Target, a ChrR-like cupin domain-containing protein from leotiomyceta (possibly a single domain of it): MAPSTTAEDLVPEPVAAKETTLPERPGTALNTAELQELAFTDKYSAPDVYINEKTDTLWFPWIGPIELKPLRMENRTGTFVVGLRSKVAASLGRHRHRGTVTAITMSGEWGYKEYDWVARPGDWVCENPGVIHTLSVEDNTDIVFTISGTIEFLNDDDSLKFTLDIFSFAKMYYDYCKEKGIKPNDALWH

Starting binder, a nanobody (VHH): QVQLVESGGGLVQPGGSLRLSCAASGFPDDFDQINWVRQPPGKGLEWVSGISDYLDWPTYADSVEGRFTIIRDNDKKMVYLQMTSLKTEDTAVYYCAKDGPGLFDIDGPLFLKDSEGQGTQVTVSS

Backbone model:
């Protein structure tokens, strides 16, 4: 029994008449076992995610001039994807990640005071767990981070001051929305 | 409605110290920030430092980092800017402002709302 999809749904233009006489294309003919595997995959797979950065999320104040924009929160892995931006040059104090971080630069310039390099638009950065960094951003910097695990913020003597993780950042987003009378987007979770 | 009044400015020699105060009526919500901005003679506004209660984590412009300390005292409804190792470049009128004065209008200039105070003059000269 054929699927309910009809040929006219797939044939909007003049070439459609020739398409009805064409032989079946190789690689599109699946046997019964393959169709059953696909049905199983469809049943248990998760949908793709699309986030419109202008309508499905927002920038909220985080630390000093720095704002965050949540893009995705994966509670099973503890991984979150977040935009970070600052209008003015600023530094974030000493901190250490206990998970992997990657970043892509959207605009501006940034780096860590401990290194000589400067990240610019299009540059990709990977932070390995355990390294202590001091983030420094220039005017009009915008970065997308993918962060796993816990961030440890340190006092000047390297003692622990506080920690943040996916739930800390998510709560900041929800609390901001509540205070401003904005409905938070629960679809940012998976 | 928060009203902010600055004080503590004065004339000081290079290398000296001052503490600026920002008195708040109706202290800001945890998610609002208090920021110090300054206007040097003949120049536009320049962000100096900010703090909020939400994280209790201050931030600083690179030009003052290590020399200035911002302190928030919720019990006294005060925010302070402790300035040390002052330089002639620090000469400016200093303002405290709620909600980051234009910080979050990414394309616009820094600005002060009519509800902010008159500022306090800091003059660093020998």

The site spanned strands, loops and a helix of the target. Binder L55, W57 and T59 covered a largely hydrophobic patch that included target W62, I63, F153 and F162. The binder's long third loop lay against target P65, E67, R85 and K87, while binder F31, D32 and Y54 met the target helix bearing M172, D175, E179 and K180.

All structures and outcomes described here are predictions from a structural model, plausible but not checked by experiment. Residues are numbered sequentially along each chain, not by an antibody scheme.

## Mutant 1: L112->R

Binder L112 had no stable contact with the target. With arginine there, the nanobody ranked far worse than the starting sequence, which remained the working design. The mutant could not be placed reliably on the target. The contacts did not explain this, although a charge replacing leucine may have unsettled the third loop.

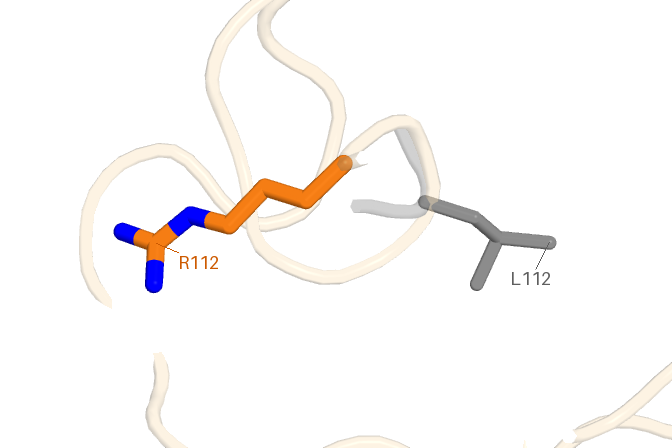
L112->R, with the old binder overlaid on the new pose, the old side chain gray and the new one orange; target residues, blue when present, are too distant to be drawn. Throughout, dashed lines are the polar contacts of just the one model drawn; only those that persist from model to model count as bonds in the text.

## Mutant 2: F31->H

Histidine replaced binder F31, which rested against E179 on the target helix. The modelled interaction got weaker. H31 only grazed target K171 and D175, and binder W47 lost contact with target A90. The smaller, more polar ring probably covered the helix less well.

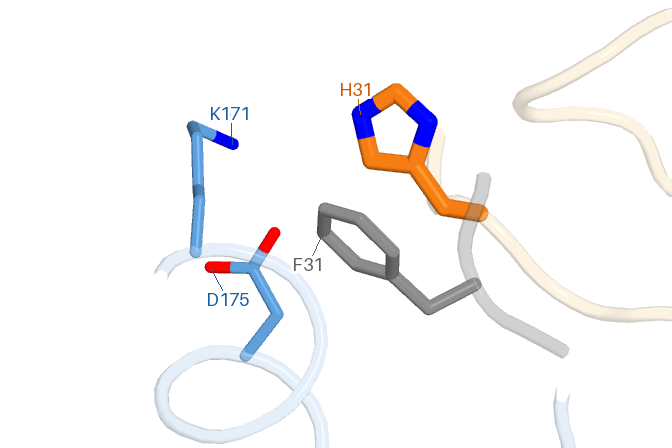
F31->H beside target K171 and D175, with the old binder overlaid on the new pose.

## Mutant 3: D29->N

This substitution removed the charge of binder D29, which had no consistent target partner, while preserving its shape. The mutant was predicted to bind far worse, and its position on the target was uncertain. No direct contact accounted for the drop, though the charge may have helped orient the binder or shape its first loop.

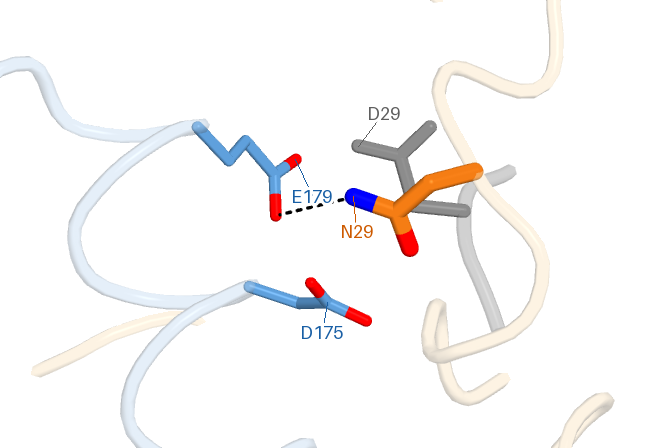
D29->N with target D175 and E179, the old binder superposed on the new pose.

## Mutant 4: W57->E

Binder W57, which lay against target I63, L92, G93, F153 and F162, was changed to glutamate. The design ranked worse. No dependable binding pose emerged, probably because a carboxylate is costly to bury in a hydrophobic patch and cannot replace the broad face of an indole ring.

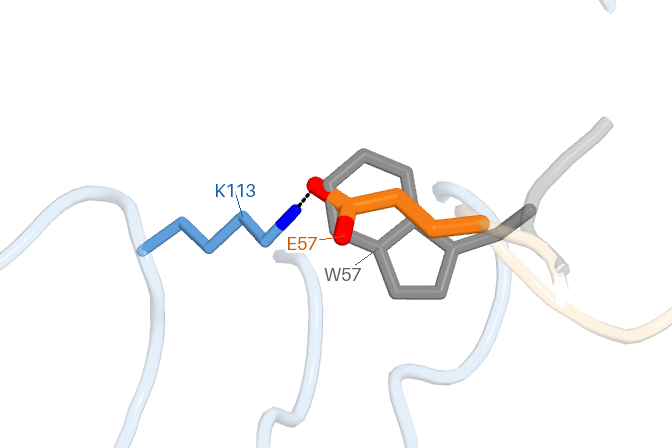
W57->E with target K113, the old binder superposed on the new pose.

## Mutant 5: F31->I

Isoleucine put a branched aliphatic side chain in place of binder F31, the ring touching target E179. Predicted binding was worse, and the model did not settle on a pose. Together with the histidine result, this suggested that neither hydrophobicity nor a ring alone was enough here.

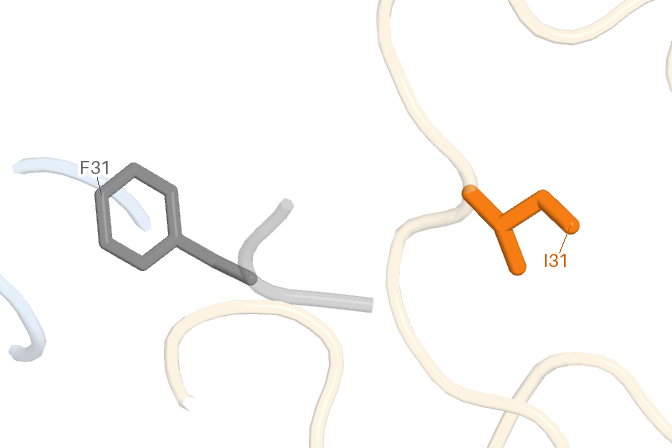
F31->I, with the old binder overlaid on the new pose and no target residue near enough to draw.

## Mutant 6: I106->W

Binder I106, in the third loop, touched target R85 and K87 and was enlarged to tryptophan. The modelled interaction got much stronger, and this mutant became the working design.

W106 kept both contacts and also reached target S86, N140, T141 and D142, while forming a backbone hydrogen bond to K87. The large, flat indole apparently covered a stretch of strand surface beyond the reach of isoleucine. Tryptophan can suit such polar surroundings because it lies well against arginine and against the hydrocarbon portions of other side chains.

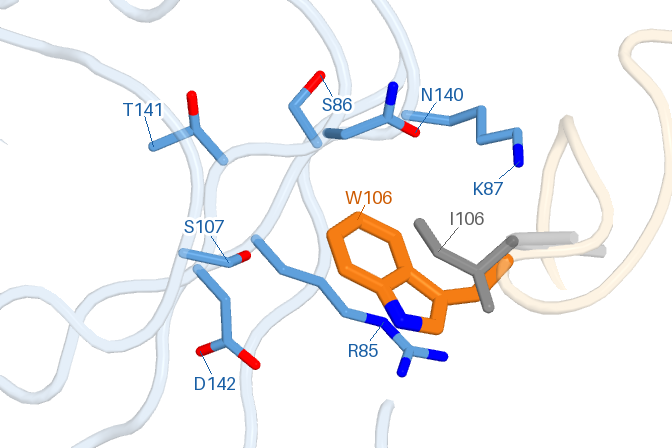
I106->W among target R85, S86, K87, S107, N140, T141 and D142.

## Mutant 7: Y54->Q

Binder Y54 leaned on target M172 and D175 and was hydrogen bonded to the latter. The glutamine mutant ranked worse than the working design. Q54 held no lasting contact, and two others disappeared, binder F31 with target Y176 and binder F104 with target V88. Although glutamine can donate a hydrogen bond, it probably lacked the reach and rigid surface needed along the helix.

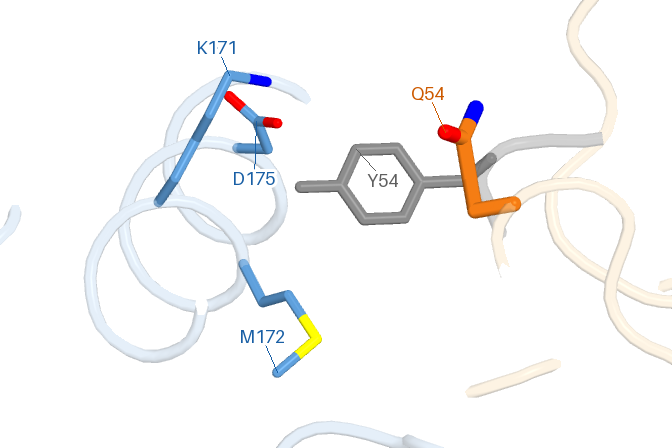
Y54->Q beside target K171, M172 and D175.

## Mutant 8: W106->E

Glutamate replaced binder W106, which spanned target R85 to K87 and N140 to D142. This weakened the modelled interaction. Despite the positive charges of R85 and K87, E106 found no stable partner. Binder G108 also lost its backbone hydrogen bond to target K87 and binder L110 left target V88, though binder F31 gained target F60. Surface coverage seemed to matter more here than complementary charge.

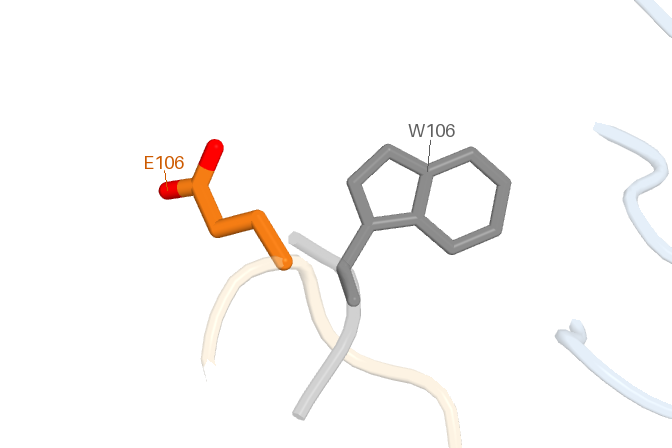
W106->E, with the old binder overlaid on the new pose and no target residue within drawing range.

## Mutant 9: F104->L

Binder F104 sat against the target loop residues P65, K87 and V88. With leucine in its place, the nanobody was predicted to bind worse. L104 maintained none of these contacts, suggesting that they depended on the length and flat face of the ring, a shape that often pairs well with proline.

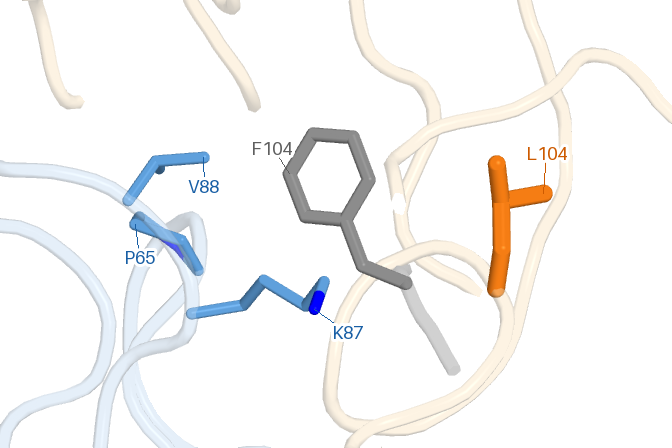
F104->L near target P65, K87 and V88.

## Mutant 10: Y54->F

Phenylalanine removed only the hydroxyl of binder Y54, which contacted target M172 and hydrogen bonded to D175. The mutant ranked far worse. F54 retained M172 but not D175. Elsewhere, binder D62 lost its polar links to target S91 and K113 and binder F104 lost target V88, while binder L55 and W57 gained target F162 and G93, respectively. The hydroxyl may have helped position the binder, but the local contacts did not explain why phenylalanine cost more than glutamine.

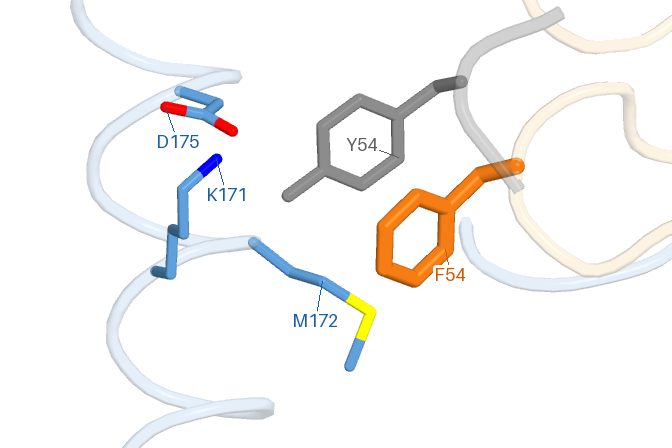
Y54->F beside target K171, M172 and D175.

## Mutant 11: W106->Q

Binder W106, lying across target R85 to K87 and N140 to D142, was exchanged for neutral glutamine. The modelled interaction got weaker. Q106 did not engage the target consistently, and binder F104 came away from target P65 and V88, although binder W57 gained target K161. The earlier loss with glutamate was therefore unlikely to reflect charge alone.

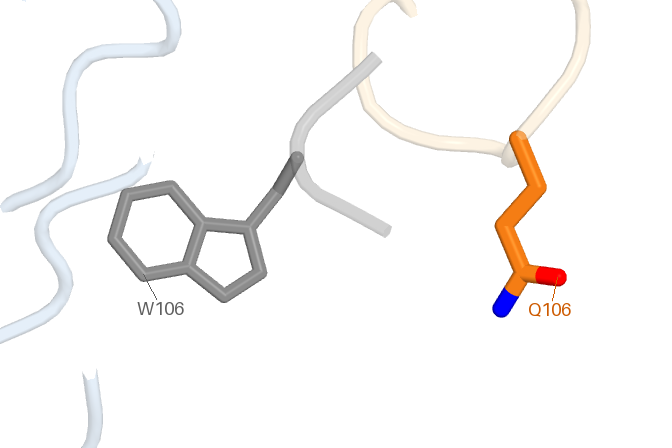
W106->Q, with the old binder superposed on the new pose and no target residue close enough to show.

## Mutant 12: F31->K

In the working design, binder F31 contacted target Y176 and E179. A lysine facing this partly acidic helix ranked worse. K31 touched target D175 without forming a salt bridge, and among other shifts, binder D62 lost its salt bridge to target K113. As with histidine and isoleucine, the likely cost was the fit of the phenyl ring against the helix.

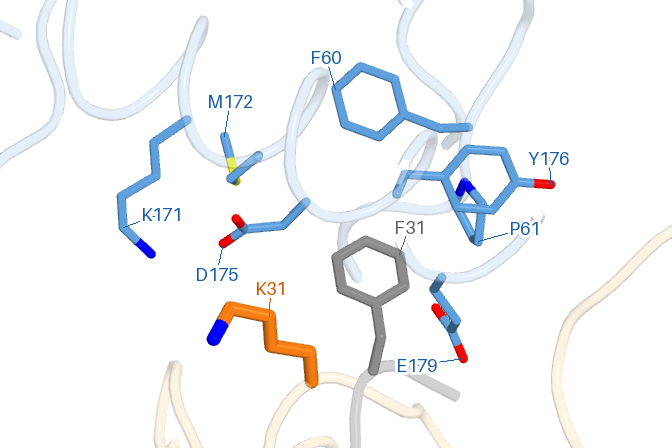
F31->K with target F60, P61, K171, M172, D175, Y176 and E179.

## Mutant 13: P101->D

Aspartate replaced binder P101, a third-loop residue that only brushed target E67. The mutant was predicted to bind better and became the working design, now carrying I106->W/P101->D. D101 had no stable target contact, and binder F104 no longer touched target V88, so the contacts did not explain the gain. Removing proline's backbone constraint may have let the loop settle more favorably.

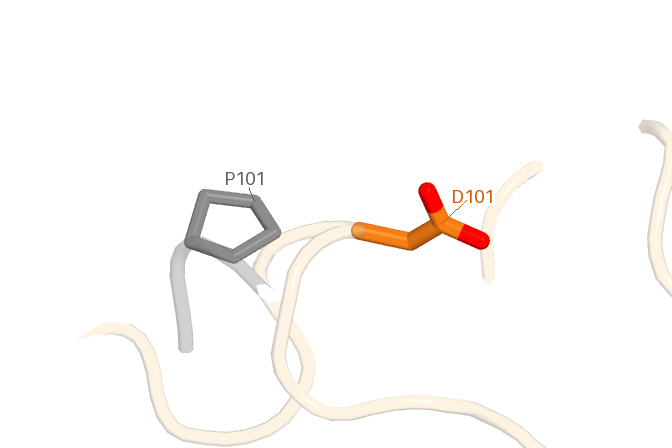
P101->D, with the old binder overlaid on the new pose and no target residue near enough to draw.

## Mutant 14: D53->Y

Binder D53, which made no persistent contact with the target, was changed to tyrosine. The ranking was essentially unchanged, and the substitution was not kept. Y53 likewise found no partner, although its binder neighbor Y54 regained contact with target D175. An added ring apparently offered little where it did not meet the target.

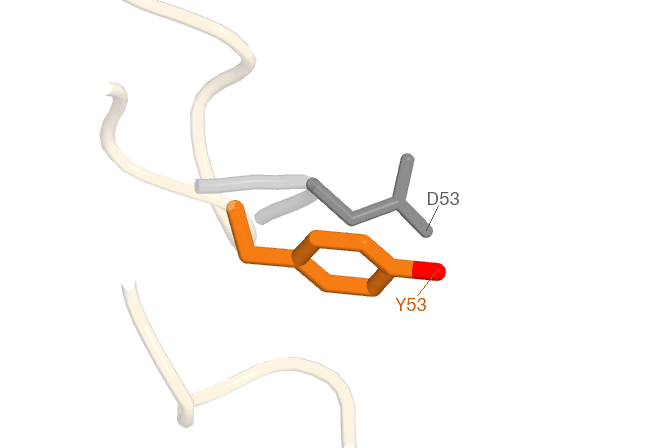
D53->Y, with no target residue within drawing range.

## Mutant 15: D32->G

Glycine removed the side chain of binder D32, which formed a salt bridge with target K180. Predicted binding worsened. G32 had no steady partner, and binder D29 also lost the salt bridge it had by then made with K180. New contacts, including a salt bridge from binder K98 to target E179, did not compensate. The acidic pairing with K180 probably mattered, though glycine may also have loosened the loop.

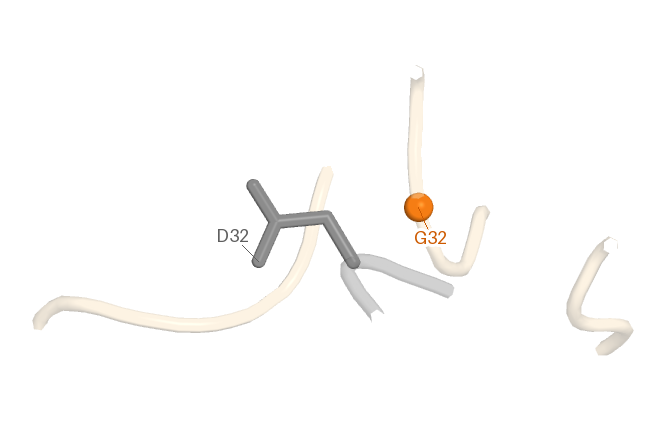
D32->G, with the old binder superposed on the new pose and no target residue close enough to show.

## Mutant 16: F104->Y

Tyrosine added a hydroxyl to binder F104, which now lay against target P65 and K87. The modelled interaction became much weaker. Y104 touched the same residues, so the local contacts gave no clear reason. Farther away, binder D29 lost its salt bridge to target K180 and binder F31 left target D175, while binder Q33 and K98 gained contacts. Accommodating the hydroxyl may have shifted the binder unfavorably.

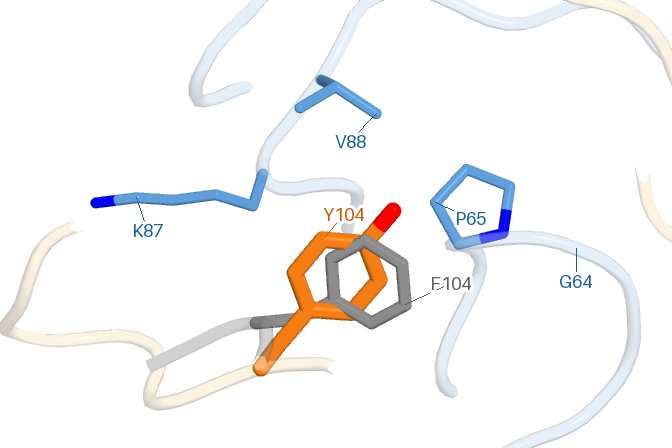
F104->Y near target G64, P65, K87 and V88.

## Mutant 17: W106->Q

Glutamine again replaced binder W106, this time alongside D101, with the tryptophan still covering target R85 to K87 and N140 to D142. The mutant ranked far worse. Q106 made only a hydrogen bond to target R85. Among other changes, binder D105 gained a backbone hydrogen bond to target K87, while binder F104 lost contact with that lysine. The new polar bonds were apparently a poor exchange for the indole's broad coverage.

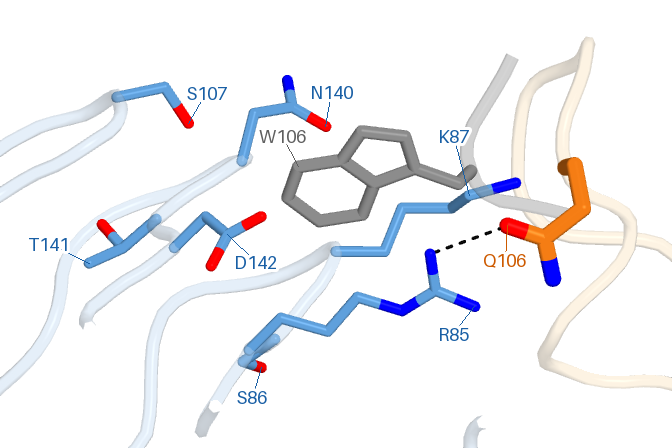
W106->Q among target R85, S86, K87, S107, N140, T141 and D142.

## Mutant 18: L110->W

Binder L110, which rested on target V88, was enlarged to tryptophan. The nanobody was predicted to bind far worse. W110 made no lasting contact, binder F31 lost target D175, and target G64 lay against binder W47 instead of Q33. The bulky ring probably did not fit here and disturbed the seating of the third loop.

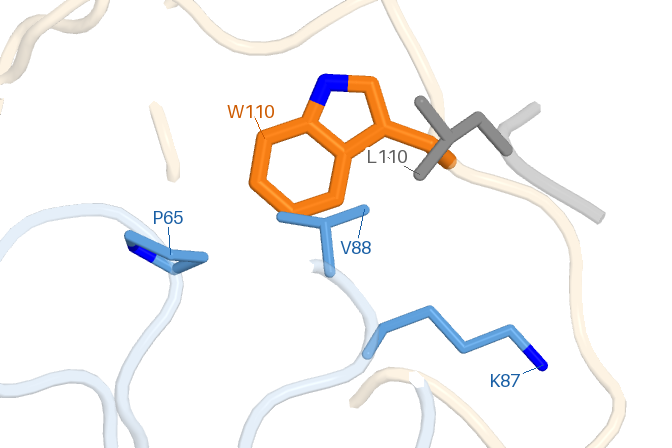
L110->W near target P65, K87 and V88.

## Final design

The best design was mutant 13, carrying I106->W/P101->D. It ranked far better than the starting nanobody, and its interface was predicted with moderate confidence.

Final sequence: QVQLVESGGGLVQPGGSLRLSCAASGFPDDFDQINWVRQPPGKGLEWVSGISDYLDWPTYADSVEGRFTIIRDNDKKMVYLQMTSLKTEDTAVYYCAKDGDGLFDWDGPLFLKDSEGQGTQVTVSS

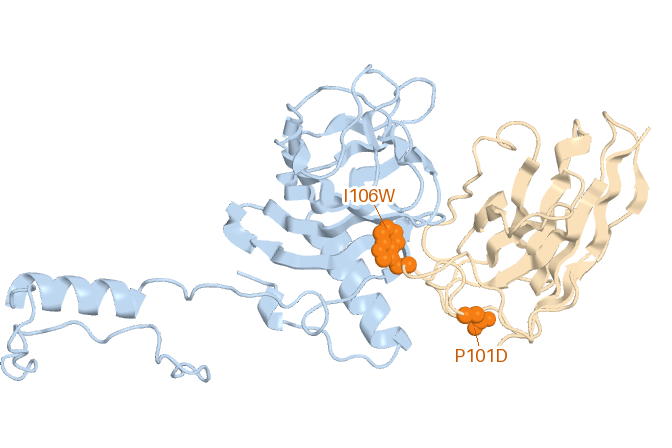
The whole final complex, with the target pale blue, the binder pale orange and the side chains that differ from the start shown as orange spheres.

## What the predictions favored

The predictions favored aromatic side chains matched to particular surfaces of the target. The clearest case was tryptophan at binder position 106, which covered target R85 to K87 and N140 to D142 and outranked isoleucine, glutamate and glutamine. Binder W57 suited the hydrophobic patch of target I63, F153 and F162 better than glutamate did. Against target P65 and K87, binder position 104 favored phenylalanine over both leucine and tyrosine.

Along the target helix, the preferred binder residues were F31, Y54 and the aspartates D29 and D32, both of which paired with target K180 in the final model. Tyrosine outranked both alternatives at binder position 54, although its hydrogen bond to target D175 was absent from that model. Aspartate was also favored over proline at binder position 101, for reasons the contacts left open.

The changes to avoid, by these predictions, were trading the contacting rings for smaller or charged side chains, neutralizing binder D29 or D32, placing arginine at binder 112 and enlarging binder L110 to tryptophan. Even a single hydroxyl, removed from binder Y54 or added to binder F104, carried a large predicted cost.